# Editing a nanobody against the toxin HicA

The starting design is a 126-residue nanobody that sits across the strands and an adjoining loop of HicA, a toxin from Alphaproteobacteria. All three of its binding loops, the CDRs, take part. Every structure and outcome here comes from computation, not experiment.

Target sequence: MVKPAKLYQQLLASRAGVISFRDFVRLLEAFGFVHDRTIGSHRQYVHPKVPRSLPVQPTGKDAKRYQVRELLDIVEAYGLHIEK

Starting design: QVQLQESGGGLVQPGGSLRLSCAASGFTFSDDAMYWVRQAPEKGLEWVSTISRDGSKTYYKDSVKGRFTVSRDNAKNTLYLQMNSLKPEDAAQYYCAKRAYLYGGSYYGHDGGIYRGQGTQVTVSS

Predicted complex (target, then binder):
């Protein structure tokens, strides 16, 4: 399994990169996001520093590219870093 | 509809104190975490503090830890920020905020999917 910090660096190096849904959730959680509630088909992940939710639709394969991009945008906008 | 109204700002000297309040209506206040954010002139919104829905967890931007205290009174639908030892760099328009819960992969709604009030001005000068 690729550690979340390495996953993050790989995504920064390749904006068109594909990651599995499982790895995307691991990356979310490493940044400190937690599942707050589910609305329709979307899990609403939240972070104490981010005054909006990140909606995530579970998939059996790869994470959706726009959801990965939204995470990367939020990380940059709010100065998030990987916690351990 | 969600309404948030901040108050309690003003002019203080460095080292002074202010207590901000936020009156909330139009949603079940006790169901949501609440935020304080601030904006200085020509700068983006900056996160300051978060409090969980029941008040049991609080979070602070590093530069305000130990000086600011967030609290809430769910019976009064009110959010507070006690600001002590104020510094010139704390001068900003302060907003209380709550999350918008988004559907799908795009930001919808105002200000990137957050609800906030009109703000209250904090000015720190000698």
């Amino acid at each position: 399994m690729v550690k979340p910090a390495k996953l993050y660096q790989q995504l920064l190096a390749s904006r068109a990169g594909v990651i599995s849904f499982r790895d995307f959730v691991r990356l979310l959680e490493a940044f400190g996001f937690v599942h707050d509630r589910t609305i329709g088909s979307h899990r609403q992940y939240v972070h104490p520093k981010v005054p909006r939710s990140l909606p995530v639709q579970p998939t059996g394969k790869d994470a959706k590219r726009y959801q990965v991009r939204e995470l990367l945008d939020i990380v940059e906008a709010y100065g998030l870093h990987i916690e351990k | 509809q969600v309404q948030l109204q901040e108050s309690g700002g003003g002019l203080v000297q460095p080292g002074g104190s202010l207590r901000l309040s936020c009156a909330a209506s139009g949603f079940t206040f006790s169901d949501d975490a609440m935020y304080w954010v601030r904006q200085a002139p020509e700068k983006g919104l900056e996160w300051v503090s978060t409090i969980s829905r029941d008040g049991s967890k609080t979070y602070y931007k590093d530069s305000v830890k130990g000086r600011f205290t967030v609290s809430r009174d769910n019976a009064k639908n009110t959010l507070y920020l006690q600001m002590n030892s104020l510094k010139p760099e704390d001068a900003a328009q302060y907003y209380c905020a709550k999350r918008a819960y988004l559907y799908g992969g795009s930001y919808y709604g105002h200000d990137g999917g957050i609800y906030r009030g009109q703000g209250t001005q904090v000015t720190v000068s000698s």

Numbering is sequential along each chain, not by an antibody scheme. The binder's Tyr35, Trp47, Thr50 and Tyr59 cradle the target loop from Pro48 to Pro51, while its Asp32 and Arg53 form salt bridges with target Arg37 and Asp36, respectively. In CDR3, Arg99 lies along the same target loop and Tyr101 rests on the strands.

Each candidate edits the running best, which begins as this design.

## Arginine 53 to tyrosine

What is the impact of arginine 53 to tyrosine on binding?

Prediction: Strongly negative. The CDR2 arginine pairs with target Asp36, despite the like charge of target Arg37 nearby. The candidate has no reliable pose, plausibly because neutral tyrosine cannot replace that salt bridge.

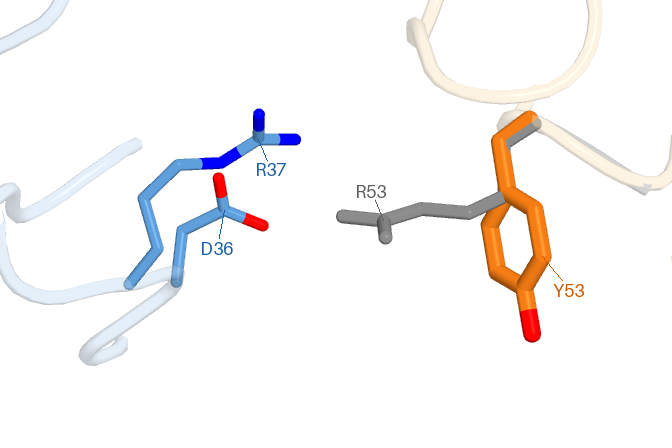
Arginine 53 to tyrosine is overlaid on the earlier pose, with the old side chain gray, the new one orange, and target Asp36 and Arg37 blue. Throughout, dashed lines are the polar contacts of just the one model drawn; the text follows the consensus of the predictions, so the two can differ.

## Threonine 50 to aspartate, tyrosine 103 to histidine, isoleucine 114 to threonine

How would these edits change the interaction with HicA?

Prediction: They would weaken it greatly. The original residues rest against target Pro48, Ile39 and the Pro51–Arg52 stretch, respectively. More polar replacements may suit these largely nonpolar contacts poorly, but the pose is uncertain and no single edit can be blamed.

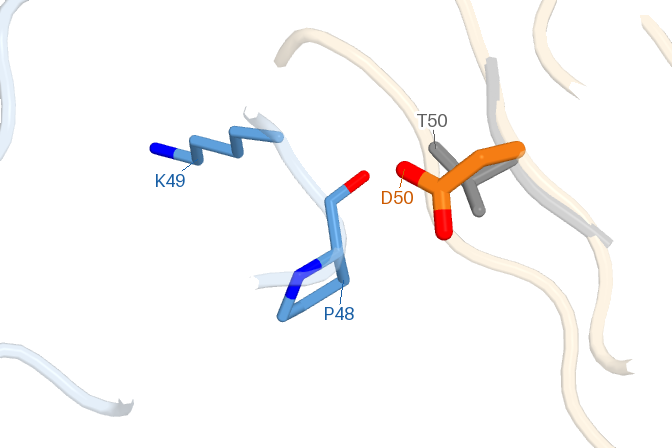
Threonine 50 to aspartate is overlaid on the earlier pose beside target Pro48 and Lys49.

## Aspartate 32 to tryptophan

Is aspartate 32 to tryptophan an upgrade or a downgrade from the running best?

Prediction: A large downgrade. The CDR1 aspartate offers target Arg37 a complementary charge, whereas tryptophan is bulky and neutral. The binder can no longer be placed with confidence, suggesting that charge or size matters here.

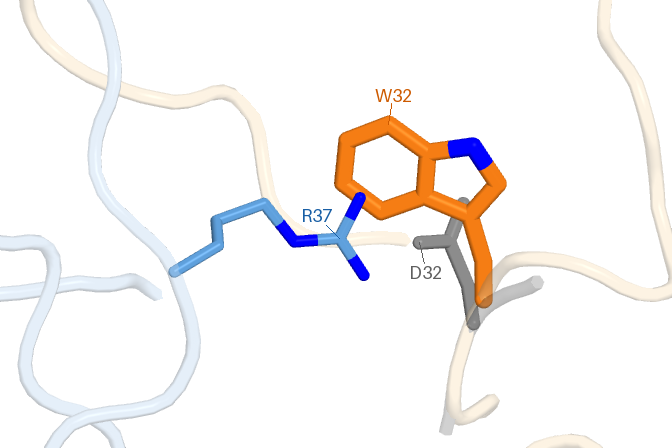
Aspartate 32 to tryptophan appears beside target Arg37.

## Tyrosine 35 to tryptophan, alanine 100 to glutamine, isoleucine 114 to glutamine

What do these edits do to the strength of the complex?

Prediction: They weaken it sharply. Binder Tyr35 and Ile114 both lean on target Pro51, which binder Ala100 grazes. Added bulk or polarity may spoil the fit around that proline, although no dependable pose emerges to show how.

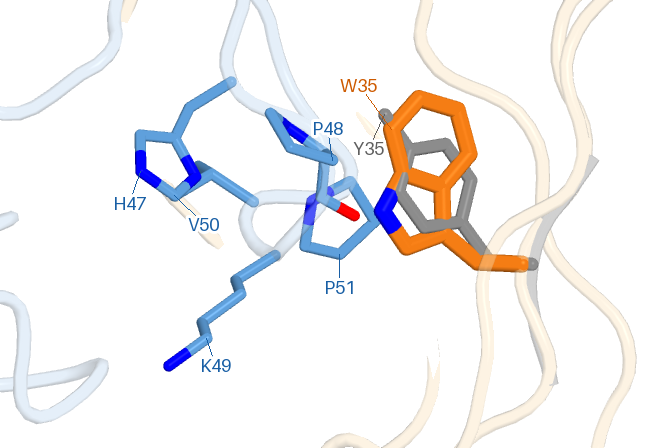
Tyrosine 35 to tryptophan is overlaid on the earlier pose along target His47 through Pro51.

## Threonine 50 to tyrosine, lysine 98 to phenylalanine, tyrosine 101 to leucine

How do these edits alter the way the binder recognises HicA?

Prediction: Recognition becomes far worse. In the running best, Thr50 fits against target Pro48, Lys98 brushes target Pro51, and Tyr101 covers the strands while hydrogen bonding to target Asp36. The candidate's placement is unresolved; crowding at position 50 or losing the ring at 101 could contribute.

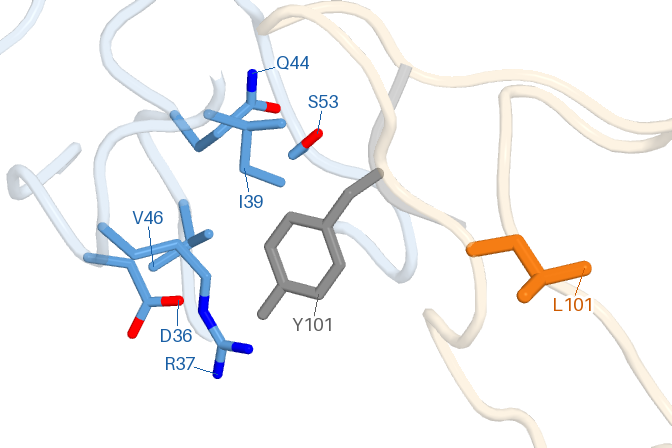
Tyrosine 101 to leucine is overlaid on the earlier pose near target Asp36, Arg37 and Gln44.

## Tyrosine 101 to threonine

How would you describe the impact of tyrosine 101 to threonine on binding?

Prediction: Strongly negative. The tyrosine spans target Arg37, Ile39, Gln44 and Ser53 and reaches Asp36 with its hydroxyl. This edit alone leaves no convincing pose, probably because threonine is too short to cover that surface.

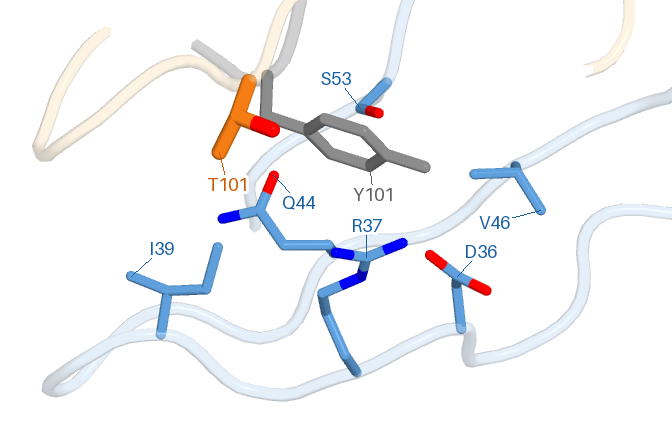
Tyrosine 101 to threonine appears with target Asp36, Ile39 and Gln44.

## Threonine 50 to valine

How would threonine 50 to valine change the interaction?

Prediction: It would weaken it. The threonine touches target Pro48 and hydrogen bonds to its backbone. Valine has nearly the same shape but no hydroxyl, so that bond probably matters, though the new contacts are uncertain.

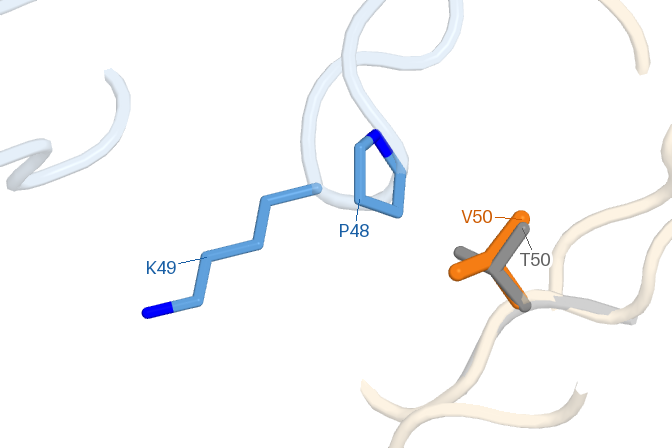
Threonine 50 to valine is overlaid on the earlier pose beside target Pro48 and Lys49.

## Arginine 53 to alanine, tyrosine 59 to aspartate, glycine 113 to asparagine

Should this candidate count as an upgrade or a downgrade?

Prediction: A downgrade. The edits remove the charge that pairs with target Asp36 and the ring that meets target Pro48, and add a side chain where glycine skims target Pro51 and Arg52. Any of these could hurt, and no trustworthy pose helps separate them.

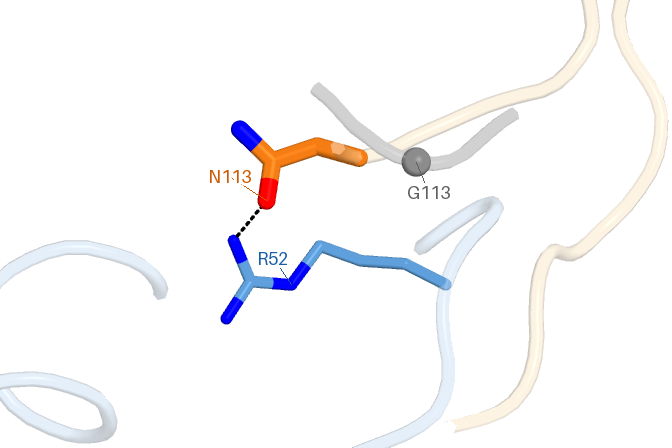
Glycine 113 to asparagine appears near target Arg52.

## Tyrosine 35 to phenylalanine, leucine 102 to phenylalanine, glycine 112 to aspartate

What does this combination do to the strength of the complex?

Prediction: It strengthens it. Binder Phe35 gives up a hydrogen bond to the backbone of target Val50 but stays against Val50 and Pro51. Binder Phe102 keeps its backbone bond to target Gln44 and adds packing against His42 and Pro55. Binder Asp112 only grazes target Arg52.

Elsewhere, binder Arg99 gains a bond to the backbone of target Val50, while binder Tyr107 reaches target Pro55 and the Ser53 backbone. Broader CDR3 contact may explain the gain. All three edits enter the running best.

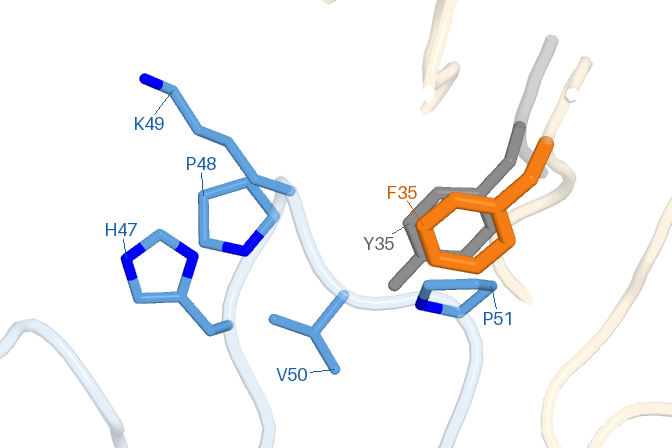
Tyrosine 35 to phenylalanine appears along target His47 through Pro51.

## Aspartate 32 to asparagine, phenylalanine 35 to glycine, tyrosine 101 to asparagine

How do these edits alter recognition of the target?

Prediction: Recognition worsens greatly. The binder gives up the charge facing target Arg37, the ring against target Val50 and Pro51, and the ring across the strands. It finds no well-defined pose, perhaps because too little complementary surface remains.

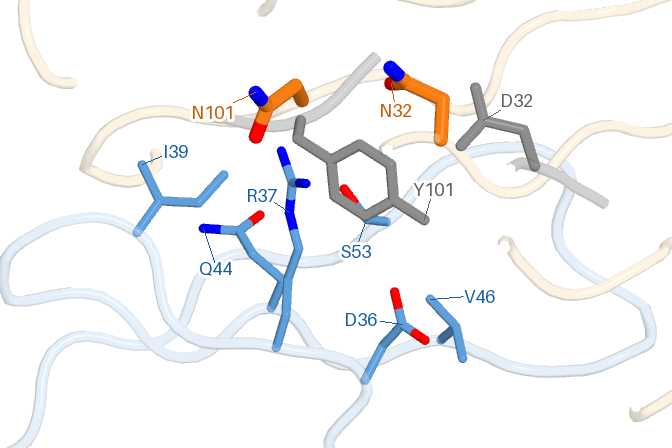
Tyrosine 101 to asparagine and aspartate 32 to asparagine appear with target Asp36, Arg37 and Gln44.

## Aspartate 31 to asparagine, phenylalanine 35 to tyrosine, phenylalanine 102 to methionine

What impact does this set have on binding?

Prediction: A strongly negative one. Binder Asp31 bonds to target Arg37 through its own backbone, which asparagine could also do. The restored hydroxyl at 35 and the loss of the ring against target His42 and Pro55 seem likelier causes, but the candidate's pose is too uncertain to tell.

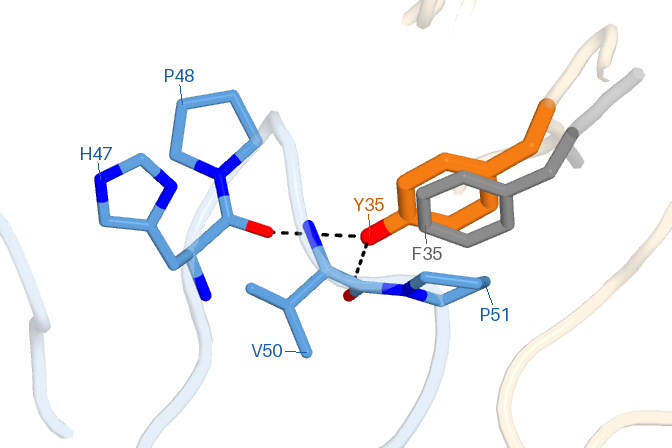
Phenylalanine 35 to tyrosine appears with target His47, Pro48, Val50 and Pro51.

## Alanine 33 to aspartate

How would alanine 33 to aspartate change the interaction?

Prediction: It would strengthen it. Neither residue makes lasting contact with HicA from this CDR1 position, so the contacts do not explain the gain. Asp33 joins the running best.

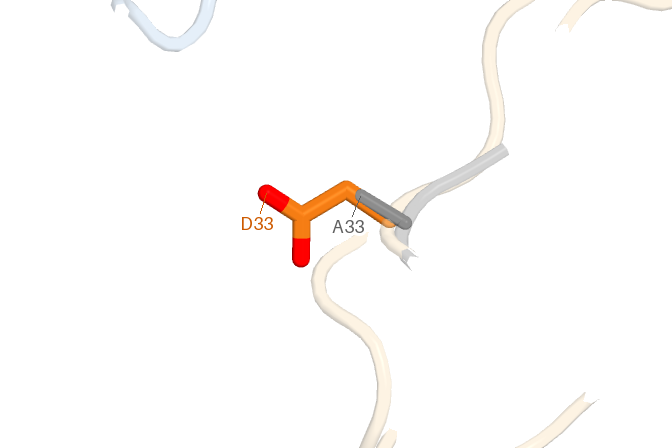
Alanine 33 to aspartate appears with no target residue close enough to draw.

## Tyrosine 59 to histidine, arginine 99 to leucine, isoleucine 114 to arginine

Is this candidate a step up or down from the running best?

Prediction: A long step down. The binder adopts a different pose. Its Arg99 originally grips the backbone of target His47 and Val50, whereas Leu99 lies against target Asp73 and Ala77. Binder Arg114 leaves target Pro51 for salt bridges with Asp73 and Glu76, and binder His59 merely brushes target Lys49. The new charge pairs apparently cannot make up for the lost hold on the loop.

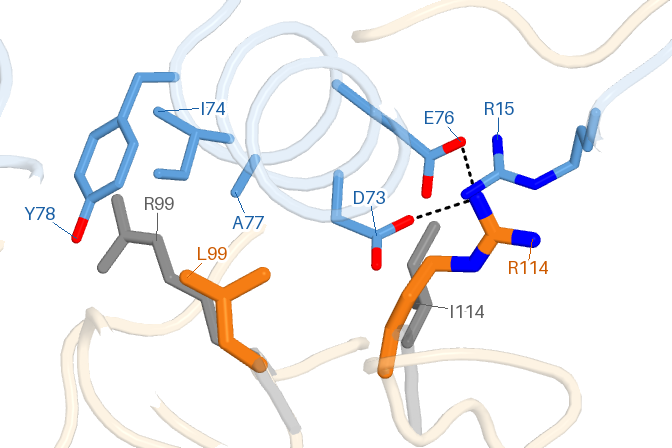
Arginine 99 to leucine and isoleucine 114 to arginine appear near target Asp73, Glu76 and Ala77, with the old binder overlaid on the new pose.

## Tyrosine 101 to glutamine, tyrosine 107 to isoleucine, isoleucine 114 to serine

What do these CDR3 edits do to the strength of the complex?

Prediction: They weaken it severely. Binder Gln101 retains only target Ile39 from the tyrosine's broad footprint. Binder Ile107 loses the tyrosine's packing and its hydrogen bonds to target Arg52, Ser53 and Glu70, and binder Ser114 scarcely reaches target Pro51. The combined thinning of contact is the likely cause.

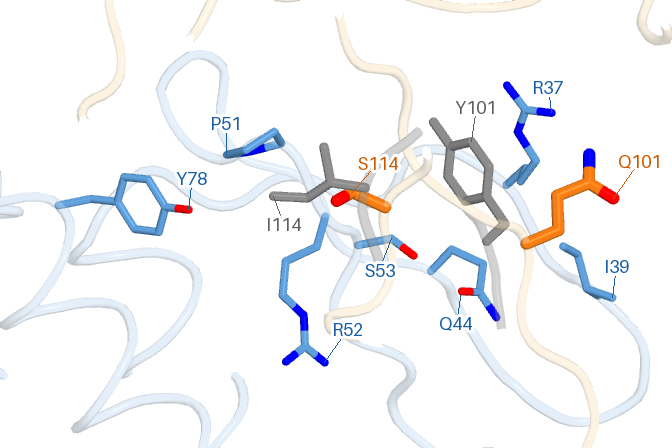
Tyrosine 101 to glutamine and isoleucine 114 to serine appear with target Ile39, Gln44 and Pro51.

## Phenylalanine 35 to tyrosine

How does phenylalanine 35 to tyrosine, on its own, alter recognition?

Prediction: Recognition becomes far worse. The ring still meets target Val50 and Pro51, and its hydroxyl adds bonds to the backbone of target His47 and Val50. However, binder Arg99 loses its own bond to that valine, and binder Tyr107 stops packing against target Arg52. The hydroxyl may compete with Arg99, so an added hydrogen bond need not be a net gain. Phe35 stays.

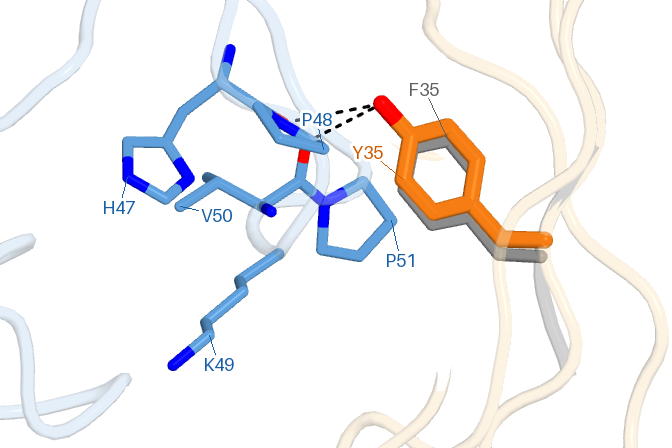
Phenylalanine 35 to tyrosine appears along target His47 through Pro51.

## Tyrosine 101 to tryptophan, tyrosine 103 to aspartate, aspartate 112 to asparagine

How would you describe the impact of these edits on binding?

Prediction: Positive, most likely. Binder Trp101 trades the hydrogen bond to target Asp36 for packing against it and lets go of Ile39, while still covering Arg37, Gln44, Val46 and Ser53. Binder Asp103 also leaves target Ile39, and binder Asn112 remains at the fringe of target Arg52. The larger ring may suit the strands, though its effect is not isolated. All three edits are carried forward.

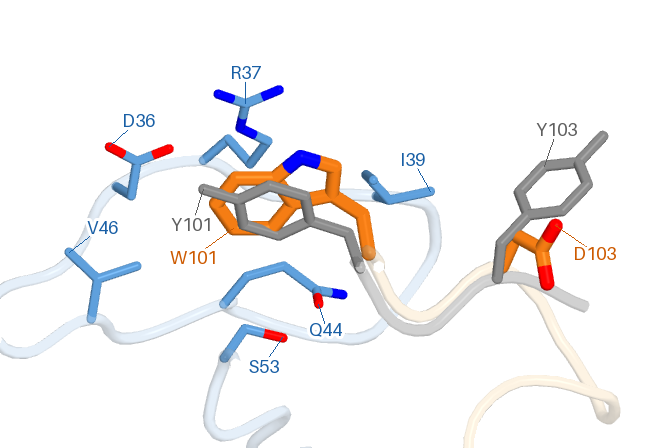
Tyrosine 101 to tryptophan and tyrosine 103 to aspartate appear with target Asp36, Arg37, Ile39 and Gln44.

## Aspartate 32 to glutamine, arginine 99 to proline, asparagine 112 to aspartate

How would these edits change the interaction with HicA?

Prediction: They would weaken it. Binder Gln32 loses the salt bridge to target Arg37. Binder Pro99 still touches target Pro51 and Arg52 but cannot donate arginine's hydrogen bonds, while position 112 stays peripheral. Binder Tyr107 also loosens its hold on target Arg52 and Ser53. Fresh packing, including binder Trp47 against target Tyr78, apparently does not compensate.

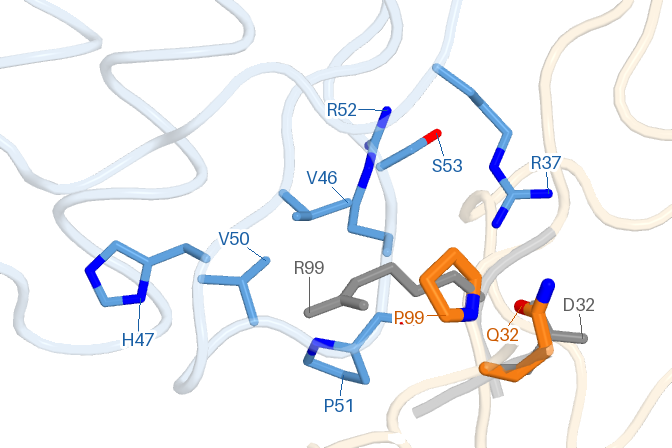
Arginine 99 to proline and aspartate 32 to glutamine appear with target Arg37, His47, Val50 and Pro51.

## The final design and what HicA wants

The best design overall carries tyrosine 35 to phenylalanine, leucine 102 to phenylalanine, alanine 33 to aspartate, tyrosine 101 to tryptophan, tyrosine 103 to aspartate, and glycine 112 to asparagine by way of aspartate. It is predicted to bind far better than the start, with a confidently modelled interface.

Final design: QVQLQESGGGLVQPGGSLRLSCAASGFTFSDDDMFWVRQAPEKGLEWVSTISRDGSKTYYKDSVKGRFTVSRDNAKNTLYLQMNSLKPEDAAQYYCAKRAWFDGGSYYGHDNGIYRGQGTQVTVSS

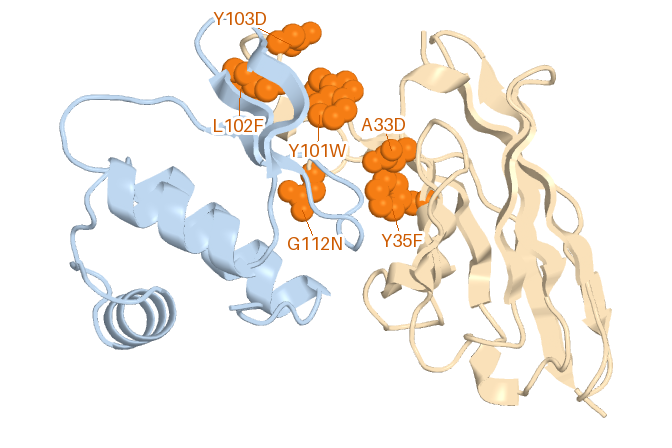
The final complex shows HicA in pale blue and the binder in pale orange, with side chains that differ from the start as orange spheres.

Around the target loop from His47 to Ser53, the predictions favor a binder with phenylalanine at 35, a small hydroxyl-bearing residue at 50, and arginine at 99 to reach the target backbone. Binder Tyr59, Tyr107 and Ile114 supply surrounding contact, although they, like Arg99, are only edited in combinations.

Over the strands, the predictions favor a large aromatic residue at binder position 101, probably another ring at 102, and the charges of binder Asp32 and Arg53 opposite target Arg37 and Asp36. They also favor aspartate at binder position 33, for no evident contact reason.

The edits they discourage are shrinking the side chain at 101, removing either salt bridge, adding a hydroxyl at 35 and taking it away at 50.